A binder for this chorismate mutase must recognize a largely helical surface on which long, charged side chains lie among small apolar ones. Arginine and glutamate complicate the problem, since each offers both a polar tip for pairing and a hydrocarbon stem for packing, and burying the tip without a partner is costly.

The target sequence is: MTATPHPLPLCTSLDEVRQHIDRIDCQLVALIAERGGYVAQAAGFKRSADDVAAPQRVAQVLDKVRTLAQQQGASPEVVEAVWRAMIEAFIREEHAQWQAQGSQA

The binder is a nanobody, numbered sequentially along its chain, and starts as: QVQLQESGGGSVQAGGSLRLSCVASGSTDDIMLMDWYRQAPGKQRELVAGIGSAGSIEYGDFVKGRFTISRDNAKNTVYLQMDSLKPEDTAVYYCAALDITRSGKAYEYWGHGTQVTVSS

Structure prediction before any mutation:
Amino acid sequence: MTATPHPLPLCTSLDEVRQHIDRIDCQLVALIAERGGYVAQAAGFKRSADDVAAPQRVAQVLDKVRTLAQQQGASPEVVEAVWRAMIEAFIREEHAQWQAQGSQA
Amino acid sequence: QVQLQESGGGSVQAGGSLRLSCVASGSTDDIMLMDWYRQAPGKQRELVAGIGSAGSIEYGDFVKGRFTISRDNAKNTVYLQMDSLKPEDTAVYYCAALDITRSGKAYEYWGHGTQVTVSS
Repeated sequence: MTATPHPLPLCTSLDEVRQHIDRIDCQLVALIAERGGYVAQAAGFKRSADDVAAPQRVAQVLDKVRTLAQQQGASPEVVEAVWRAMIEAFIREEHAQWQAQGSQA
Repeated sequence: QVQLQESGGGSVQAGGSLRLSCVASGSTDDIMLMDWYRQAPGKQRELVAGIGSAGSIEYGDFVKGRFTISRDNAKNTVYLQMDSLKPEDTAVYYCAALDITRSGKAYEYWGHGTQVTVSS
């Protein structure tokens, strides 16, 4: 299935393609950092290690990003794979933050 | 739709070792996390170790390098190697799986638990 064409400038070399990807990666890392800041805040509102994973919330997020991928002309399969890995990493980080807060008290 | 079976528990003297196994069966392709938790009498359940489908690994703070989580090449079995065991490690150990289906439903599966007893 072909997604709606996304209008991108045509590149004339592999180096030019890579420069655009590098620019986008900078933007993605900045957004991931911001997302991580809010995930860290969420740990402060949770009452147990079991609350950290929040399975229903994970399912909701994955459903939302699949829908966003369709709306934005991206592959839902690619977006879901990225989000599963990212959420997994953040769940692990959030567990560590939650344990550190409880341990310090 | 997913079944988890723990094995490998038992009694051991302090300083000893045990290896726990968790075999997952059923519709296992969408399992995101497989974790070990433990619960001692009168205490809250706590994370011991976890391994994710994307390769992340985490340990509870109390582990301090004594335990190692790993996955079999068959991809349906997760192991917890527990070395340098202490009496405070005495607990029921549970395997848990977080399954997020393609239809957007979340399921938590738990095994029945395996007893680990560490005597001084």

All structures and binding outcomes here are computed predictions, not measurements. Each variant is built on and compared with the reference, the best design up to that point.

## Variant 1: I100V and E108M

Both changes lie in the binder's CDR3. The starting design has no reliable pose, so the old residues have no assignable contacts. Given I100V and E108M, the model expects improved binding, and this variant becomes the reference.

V100 rests against target V58 and forms a backbone hydrogen bond with target R84, while M108 grazes target A53 and P55. Apolar side chains plausibly suit this apolar patch, though neither change can be credited separately.

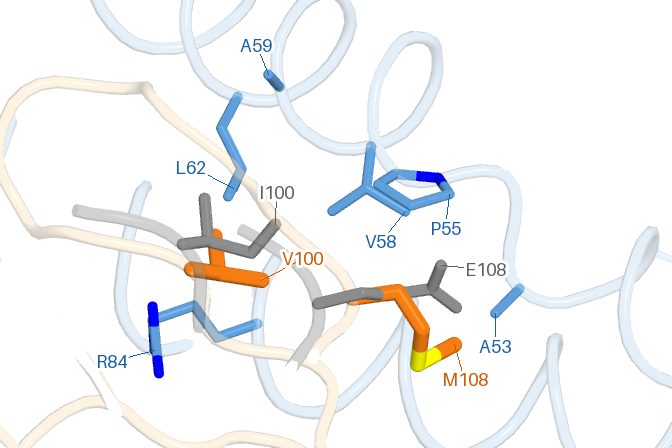
I100V and E108M near target A53, P55, V58 and R84, with old side chains gray, new ones orange and target residues blue. Only one of the repeated predictions is pictured each time, with dashes for its possible hydrogen bonds; the discussion ignores those that don't recur across predictions.

## Variant 2: G55L and R102L

G55 in CDR2 brushes target E88, and R102 in CDR3 lies at the fringe of target R66 and E80. Looking at G55L and R102L, the predicted verdict is unfavorable.

No dependable pose remains. Leucine may crowd a turn that needs glycine, or the lost charge at 102 may matter.

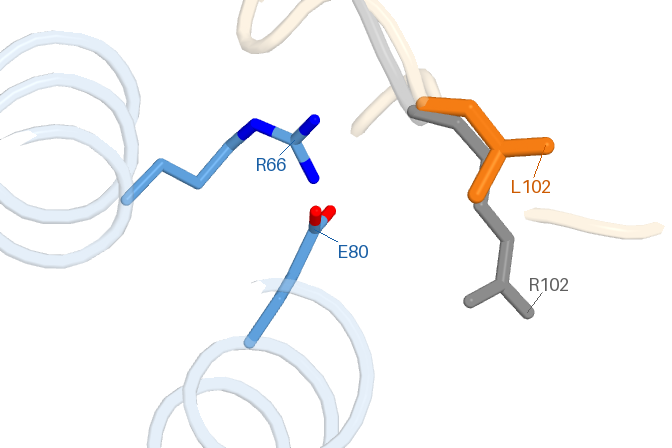
R102L beside target R66 and E80.

## Variant 3: A54F

A54 in CDR2 lies against target A85 and makes a backbone hydrogen bond with target E88. For the binder in complex with the target, A54F is predicted to be roughly affinity-neutral, so it is not kept.

The ring spreads across target R84, A85 and E88, preserving that bond. Binder R45 gains a salt bridge to target D50, and V100 and T101 gain contacts with target R84, but binder D30 loses its backbone bond to that arginine. Gains and losses may cancel.

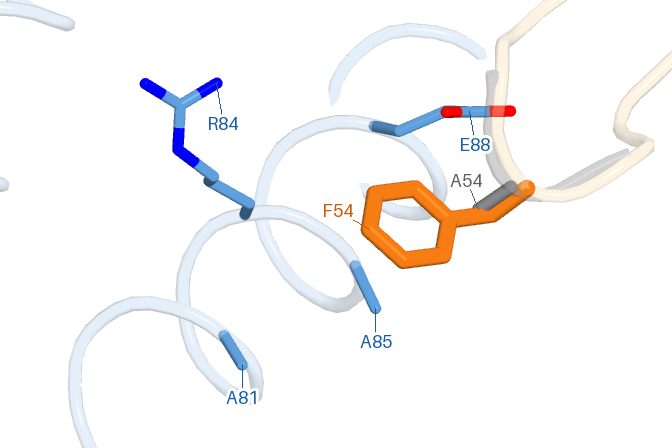
A54F among target A81, R84, A85 and E88.

## Variant 4: M32L and A54F

M32 in CDR1 nestles against target R84, I87 and E88, and A54 again sits on target A85. Note on M32L with A54F: predicted binding goes up sharply, and both changes enter the reference.

L32 packs only against target E88, while F54 covers R84, A85 and E88. Binder A106 gains contact with target V58, and S53 loses a hydrogen bond to target E88. Since A54F alone was neutral, leucine makes the difference, either by itself or by accommodating the ring beside it.

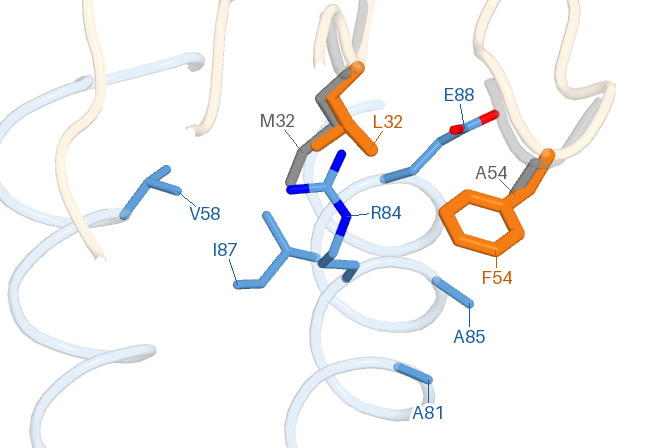
M32L and A54F around target R84, A85, I87 and E88.

## Variant 5: L33E and G52R

L33 in CDR1 lies across target E88, I91 and R92, and G52 in CDR2 just reaches E88 and R92. Given L33E and G52R, the model expects greatly diminished binding.

The binder no longer has a credible placement. Glutamate would replace an apolar contact with a charge near target E88, and arginine adds bulk where there was no side chain. Either could be responsible.

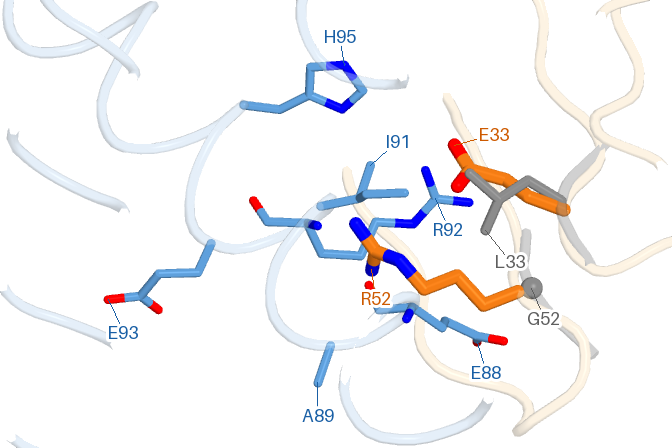
L33E and G52R laid onto the reference pose, near target E88, I91 and R92.

## Variant 6: L33V and A106V

L33 contacts target E88, I91 and R92, while A106 in CDR3 fits against target P55, V58 and A59. Looking at L33V and A106V, the computed verdict is strongly unfavorable.

V33 no longer reaches target I91. V106 keeps the same partners, but binder V100 loses target V58. New packing by binder L32 and L98 does not compensate. The likely trouble is shape, with too little reach at 33, too much bulk at 106, or both.

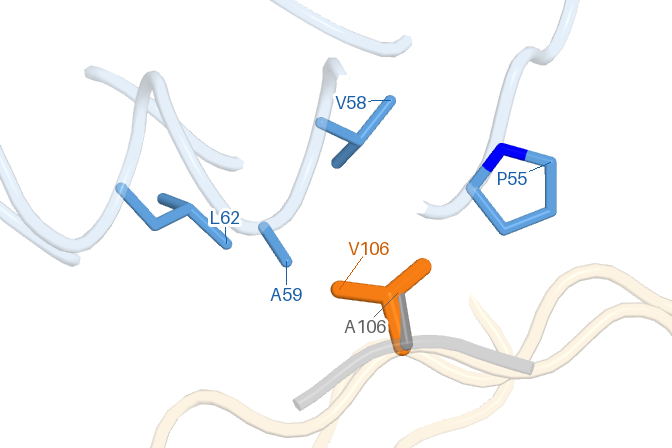
A106V against target P55, V58, A59 and L62.

## Variant 7: F54Y and E58R

F54 covers target R84, A85 and E88. Binder E58, in CDR2, packs against target R92 and H95, forming a salt bridge with the first and a hydrogen bond with the second. For the complex, F54Y with E58R is predicted to be about affinity-neutral, and the reference stands.

Tyrosine reproduces the phenylalanine contacts. R58 gives up the glutamate's partners for target A96, and binder D61 loses its backbone bond to target Q99. The salt bridge appears dispensable, perhaps because water competes for it, although the two changes could offset each other.

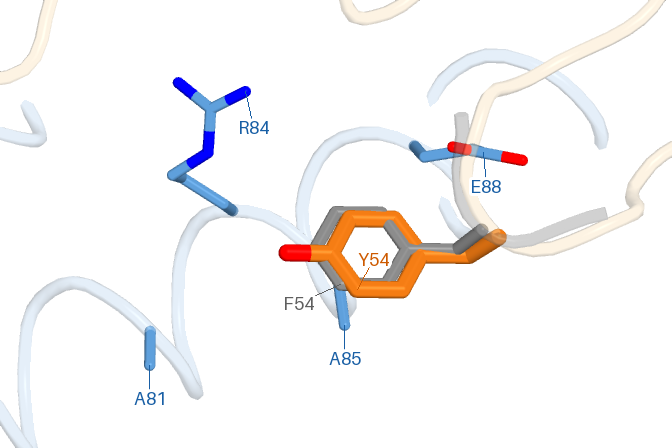
F54Y beside target R84, A85 and E88.

## Variant 8: L32A and G55T

Binder L32 packs against target E88, which G55 only skims. Note on L32A with G55T: predicted binding goes down steeply.

The model finds no convincing pose. Alanine removes most of a packing side chain, while threonine restricts a flexible CDR2 position, and their effects cannot be separated here.

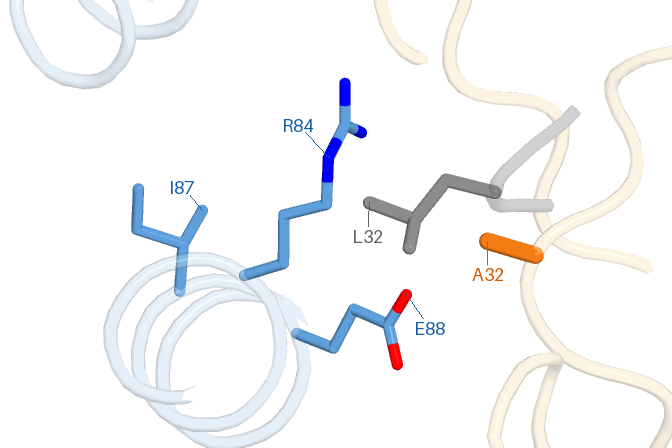
L32A near target R84, I87 and E88.

## Variant 9: F54A and Y107N

F54 lies over target R84, A85 and E88, and Y107 in CDR3 makes glancing contact with target P55. Given F54A and Y107N, the model expects diminished binding.

A54 retains the backbone bond to target E88 but none of the packing, and N107 remains marginal. Binder L32 gains target R84, and S53 recovers its hydrogen bond to E88. This suggests that the ring is useful when leucine occupies 32, though Y107N may contribute to the loss.

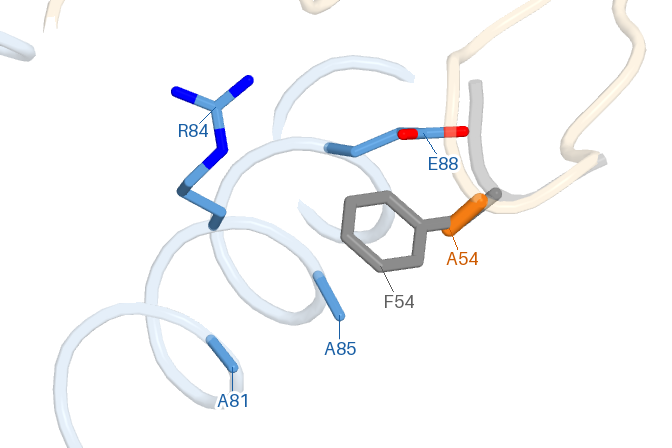
F54A facing target R84, A85 and E88.

## Variant 10: L32G

This change strips away the CDR1 side chain that leans on target E88. Looking at L32G alone, the predicted verdict is heavily unfavorable.

No reliable pose survives, so a residue with a modest footprint proves important in the model. Leucine probably supports the shape of the loop as well as touching the target, and glycine would both leave a gap and loosen the backbone.

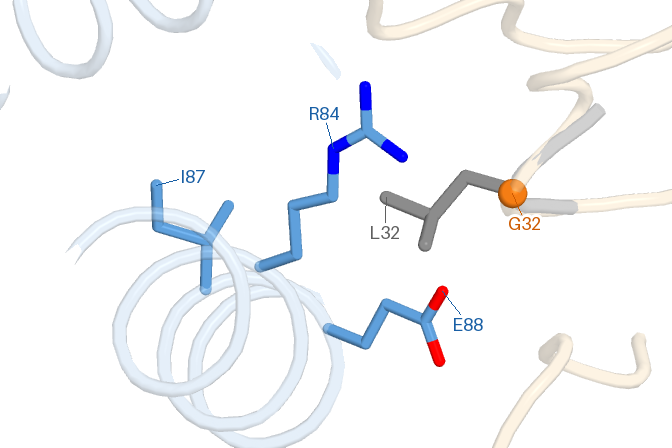
L32G near target R84, I87 and E88.

## Variant 11: G50L

G50 in CDR2 makes only faint contact with target R92. For the binder in complex with the target, G50L is predicted to enhance affinity, and it joins the reference.

Leucine packs against R92, and the surroundings rearrange. Binder G55 and Y59 gain backbone bonds to target E88 and Q99 respectively, and binder E58 reaches target A96. Meanwhile R92 loses its packing with binder L33, its salt bridge with D35 and its hydrogen bond with S56. Filling the space beside the arginine's stem seems to be worth more than those contacts.

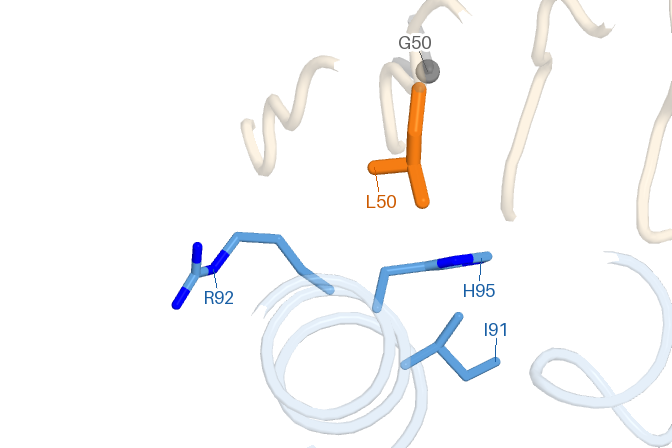
G50L beside target I91, R92 and H95.

## Variant 12: D30E and A106I

D30 in CDR1 forms a backbone hydrogen bond with target R84, and A106 sits against target P55 and V58. Note on D30E with A106I: modelled binding falls markedly.

The pose becomes uncertain. As in variant 6, a larger, branched residue at 106 accompanies a large loss, suggesting limited room, but the longer acid at 30 could also be at fault.

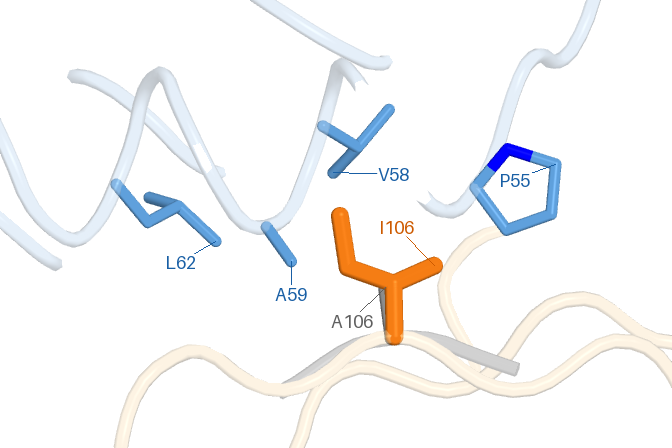
A106I laid onto the reference pose, against target P55, V58, A59 and L62.

## Variant 13: M34T

M34 in CDR1 has no persistent contact with the target. Given M34T, the model expects essentially unaltered binding, and the change is not carried forward.

Threonine also stays clear of the target, although neighboring L33 loses its packing on target E88. Position 34 probably faces away from the interface, which would explain the tolerance.

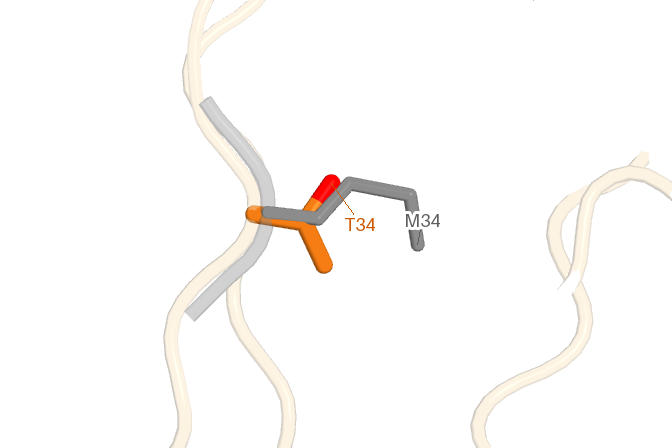
M34T, with no target residue close enough to be drawn.

## Variant 14: Y59R and T101D

Y59 in CDR2 makes a backbone hydrogen bond with target Q99, and T101 in CDR3 grazes target R84. Looking at Y59R and T101D, the predicted verdict is very unfavorable.

The model cannot place this binder with confidence. The contacts do not explain the loss, since a backbone bond could survive substitution and aspartate might seem to suit a nearby arginine.

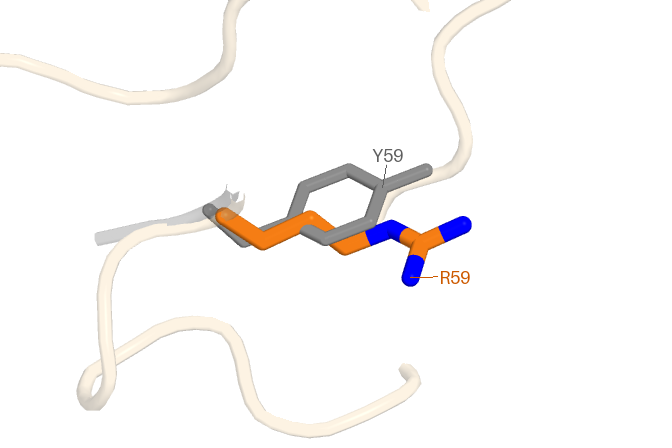
Y59R laid onto the reference pose, with no target residue close enough to be drawn.

## Variant 15: L32R and L50I

Binder L32 rests on target E88, and L50 on target R92. For the complex, L32R with L50I is predicted to reduce affinity severely.

No trustworthy pose emerges. Arginine could in principle pair with E88, but it also brings positive charge near target R84. Isoleucine branches closer to the backbone than leucine and may fill the space poorly. Neither explanation is tested alone.

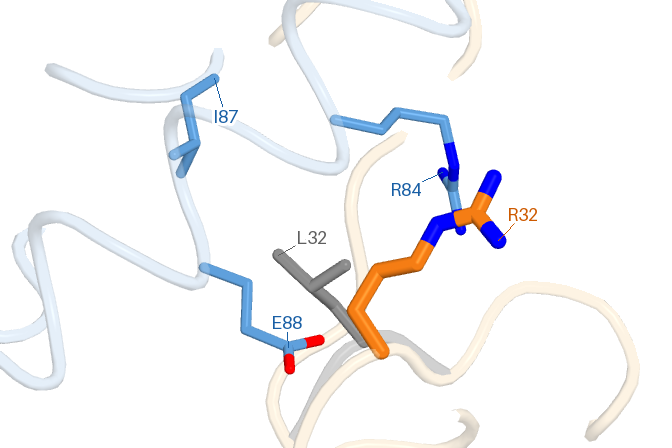
L32R laid onto the reference pose, near target R84, I87 and E88.

## Variant 16: D30S and M108D

D30 has its backbone bond to target R84, while M108 lightly touches target A53 and P55. Note on D30S with M108D: predicted binding goes down.

S30 loses the bond and only brushes R84. D108 packs against target P55, and binder V100 gains target L62. The lost bond may be the cost, or the placing of a carboxylate against an apolar surface, in keeping with variant 1.

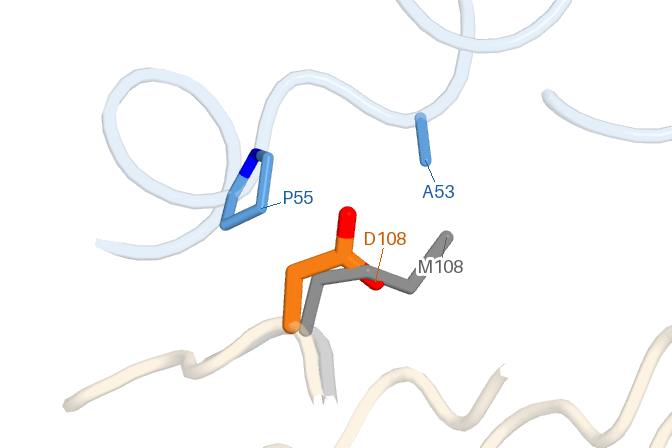
M108D beside target A53 and P55.

## Variant 17: L33H and R102L

L33 packs against target E88 and I91, and R102 lies at the edge of target R66 and E80. Given L33H and R102L, the model expects much diminished binding.

Again there is no settled pose. A flat, polar histidine may be a poor partner for target I91, but R102L also appeared in the unfavorable variant 2 and remains a suspect.

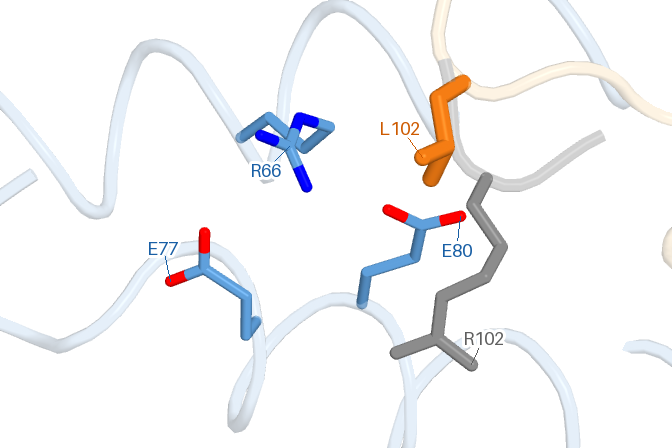
R102L near target R66, E77 and E80.

## Variant 18: S56K

S56 in CDR2 hydrogen-bonds to target E88 through both backbone and side chain, and packs against E88 and R92. Looking at S56K, the computed verdict is strongly unfavorable.

This single change leaves no reliable pose. Lysine is probably too long to replace the short hydroxyl contact, and its charge would lie near target R92. Opposite charge to E88 does not appear to be enough.

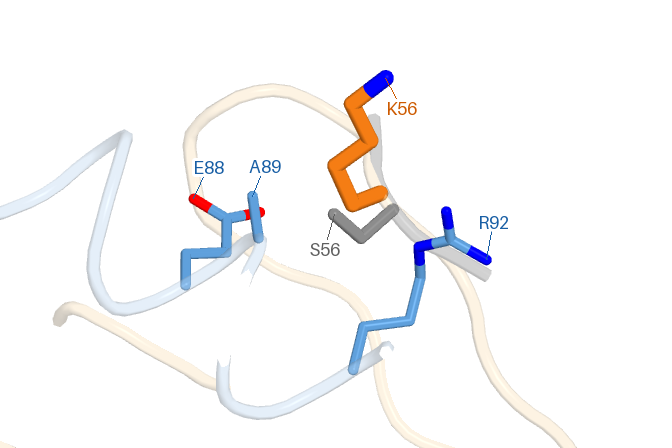
S56K beside target E88, A89 and R92.

## The final design

The best design overall is variant 11, carrying M32L, G50L, A54F, I100V and E108M. It is predicted to bind far better than the start, with moderate confidence in the modelled interface.

Its sequence is: QVQLQESGGGSVQAGGSLRLSCVASGSTDDILLMDWYRQAPGKQRELVALIGSFGSIEYGDFVKGRFTISRDNAKNTVYLQMDSLKPEDTAVYYCAALDVTRSGKAYMYWGHGTQVTVSS

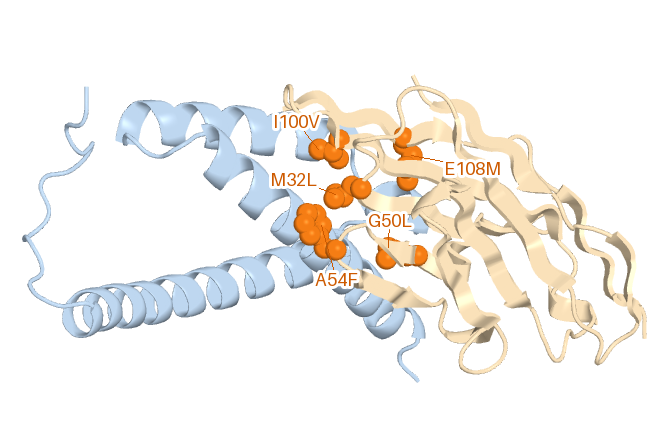
The final complex, with the target pale blue, the binder pale orange and side chains that differ from the start as orange spheres.

## What this target asks of a binder

The predictions favor a close fit around target R84, E88 and R92. Binder residues 53 to 56 form backbone hydrogen bonds with E88, assisted by the serine hydroxyl at 56. Around them, the model prefers leucine at 32 against E88, leucine at 50 against R92, and an aromatic ring at 54 over R84, A85 and E88. Leucine at 33, reaching target I91, also seems worth keeping, although it was never changed alone.

On the apolar patch at target P55 and V58, the favored designs have compact V100 and A106, with M108 nearby. At the margins, binder D30 bonds to target R84, Y59 and D61 to target Q99, and framework R45 pairs with target D50. Position 34 and the charge at 58 appear more forgiving.

The clearest things to avoid are glycine at 32 and lysine at 56. Paired changes also caution against enlarging G52, G55 or A106, or replacing D30 or R102. Despite the charges on this surface, the predictions favor well-sized apolar side chains and short hydrogen-bonding groups over added charge.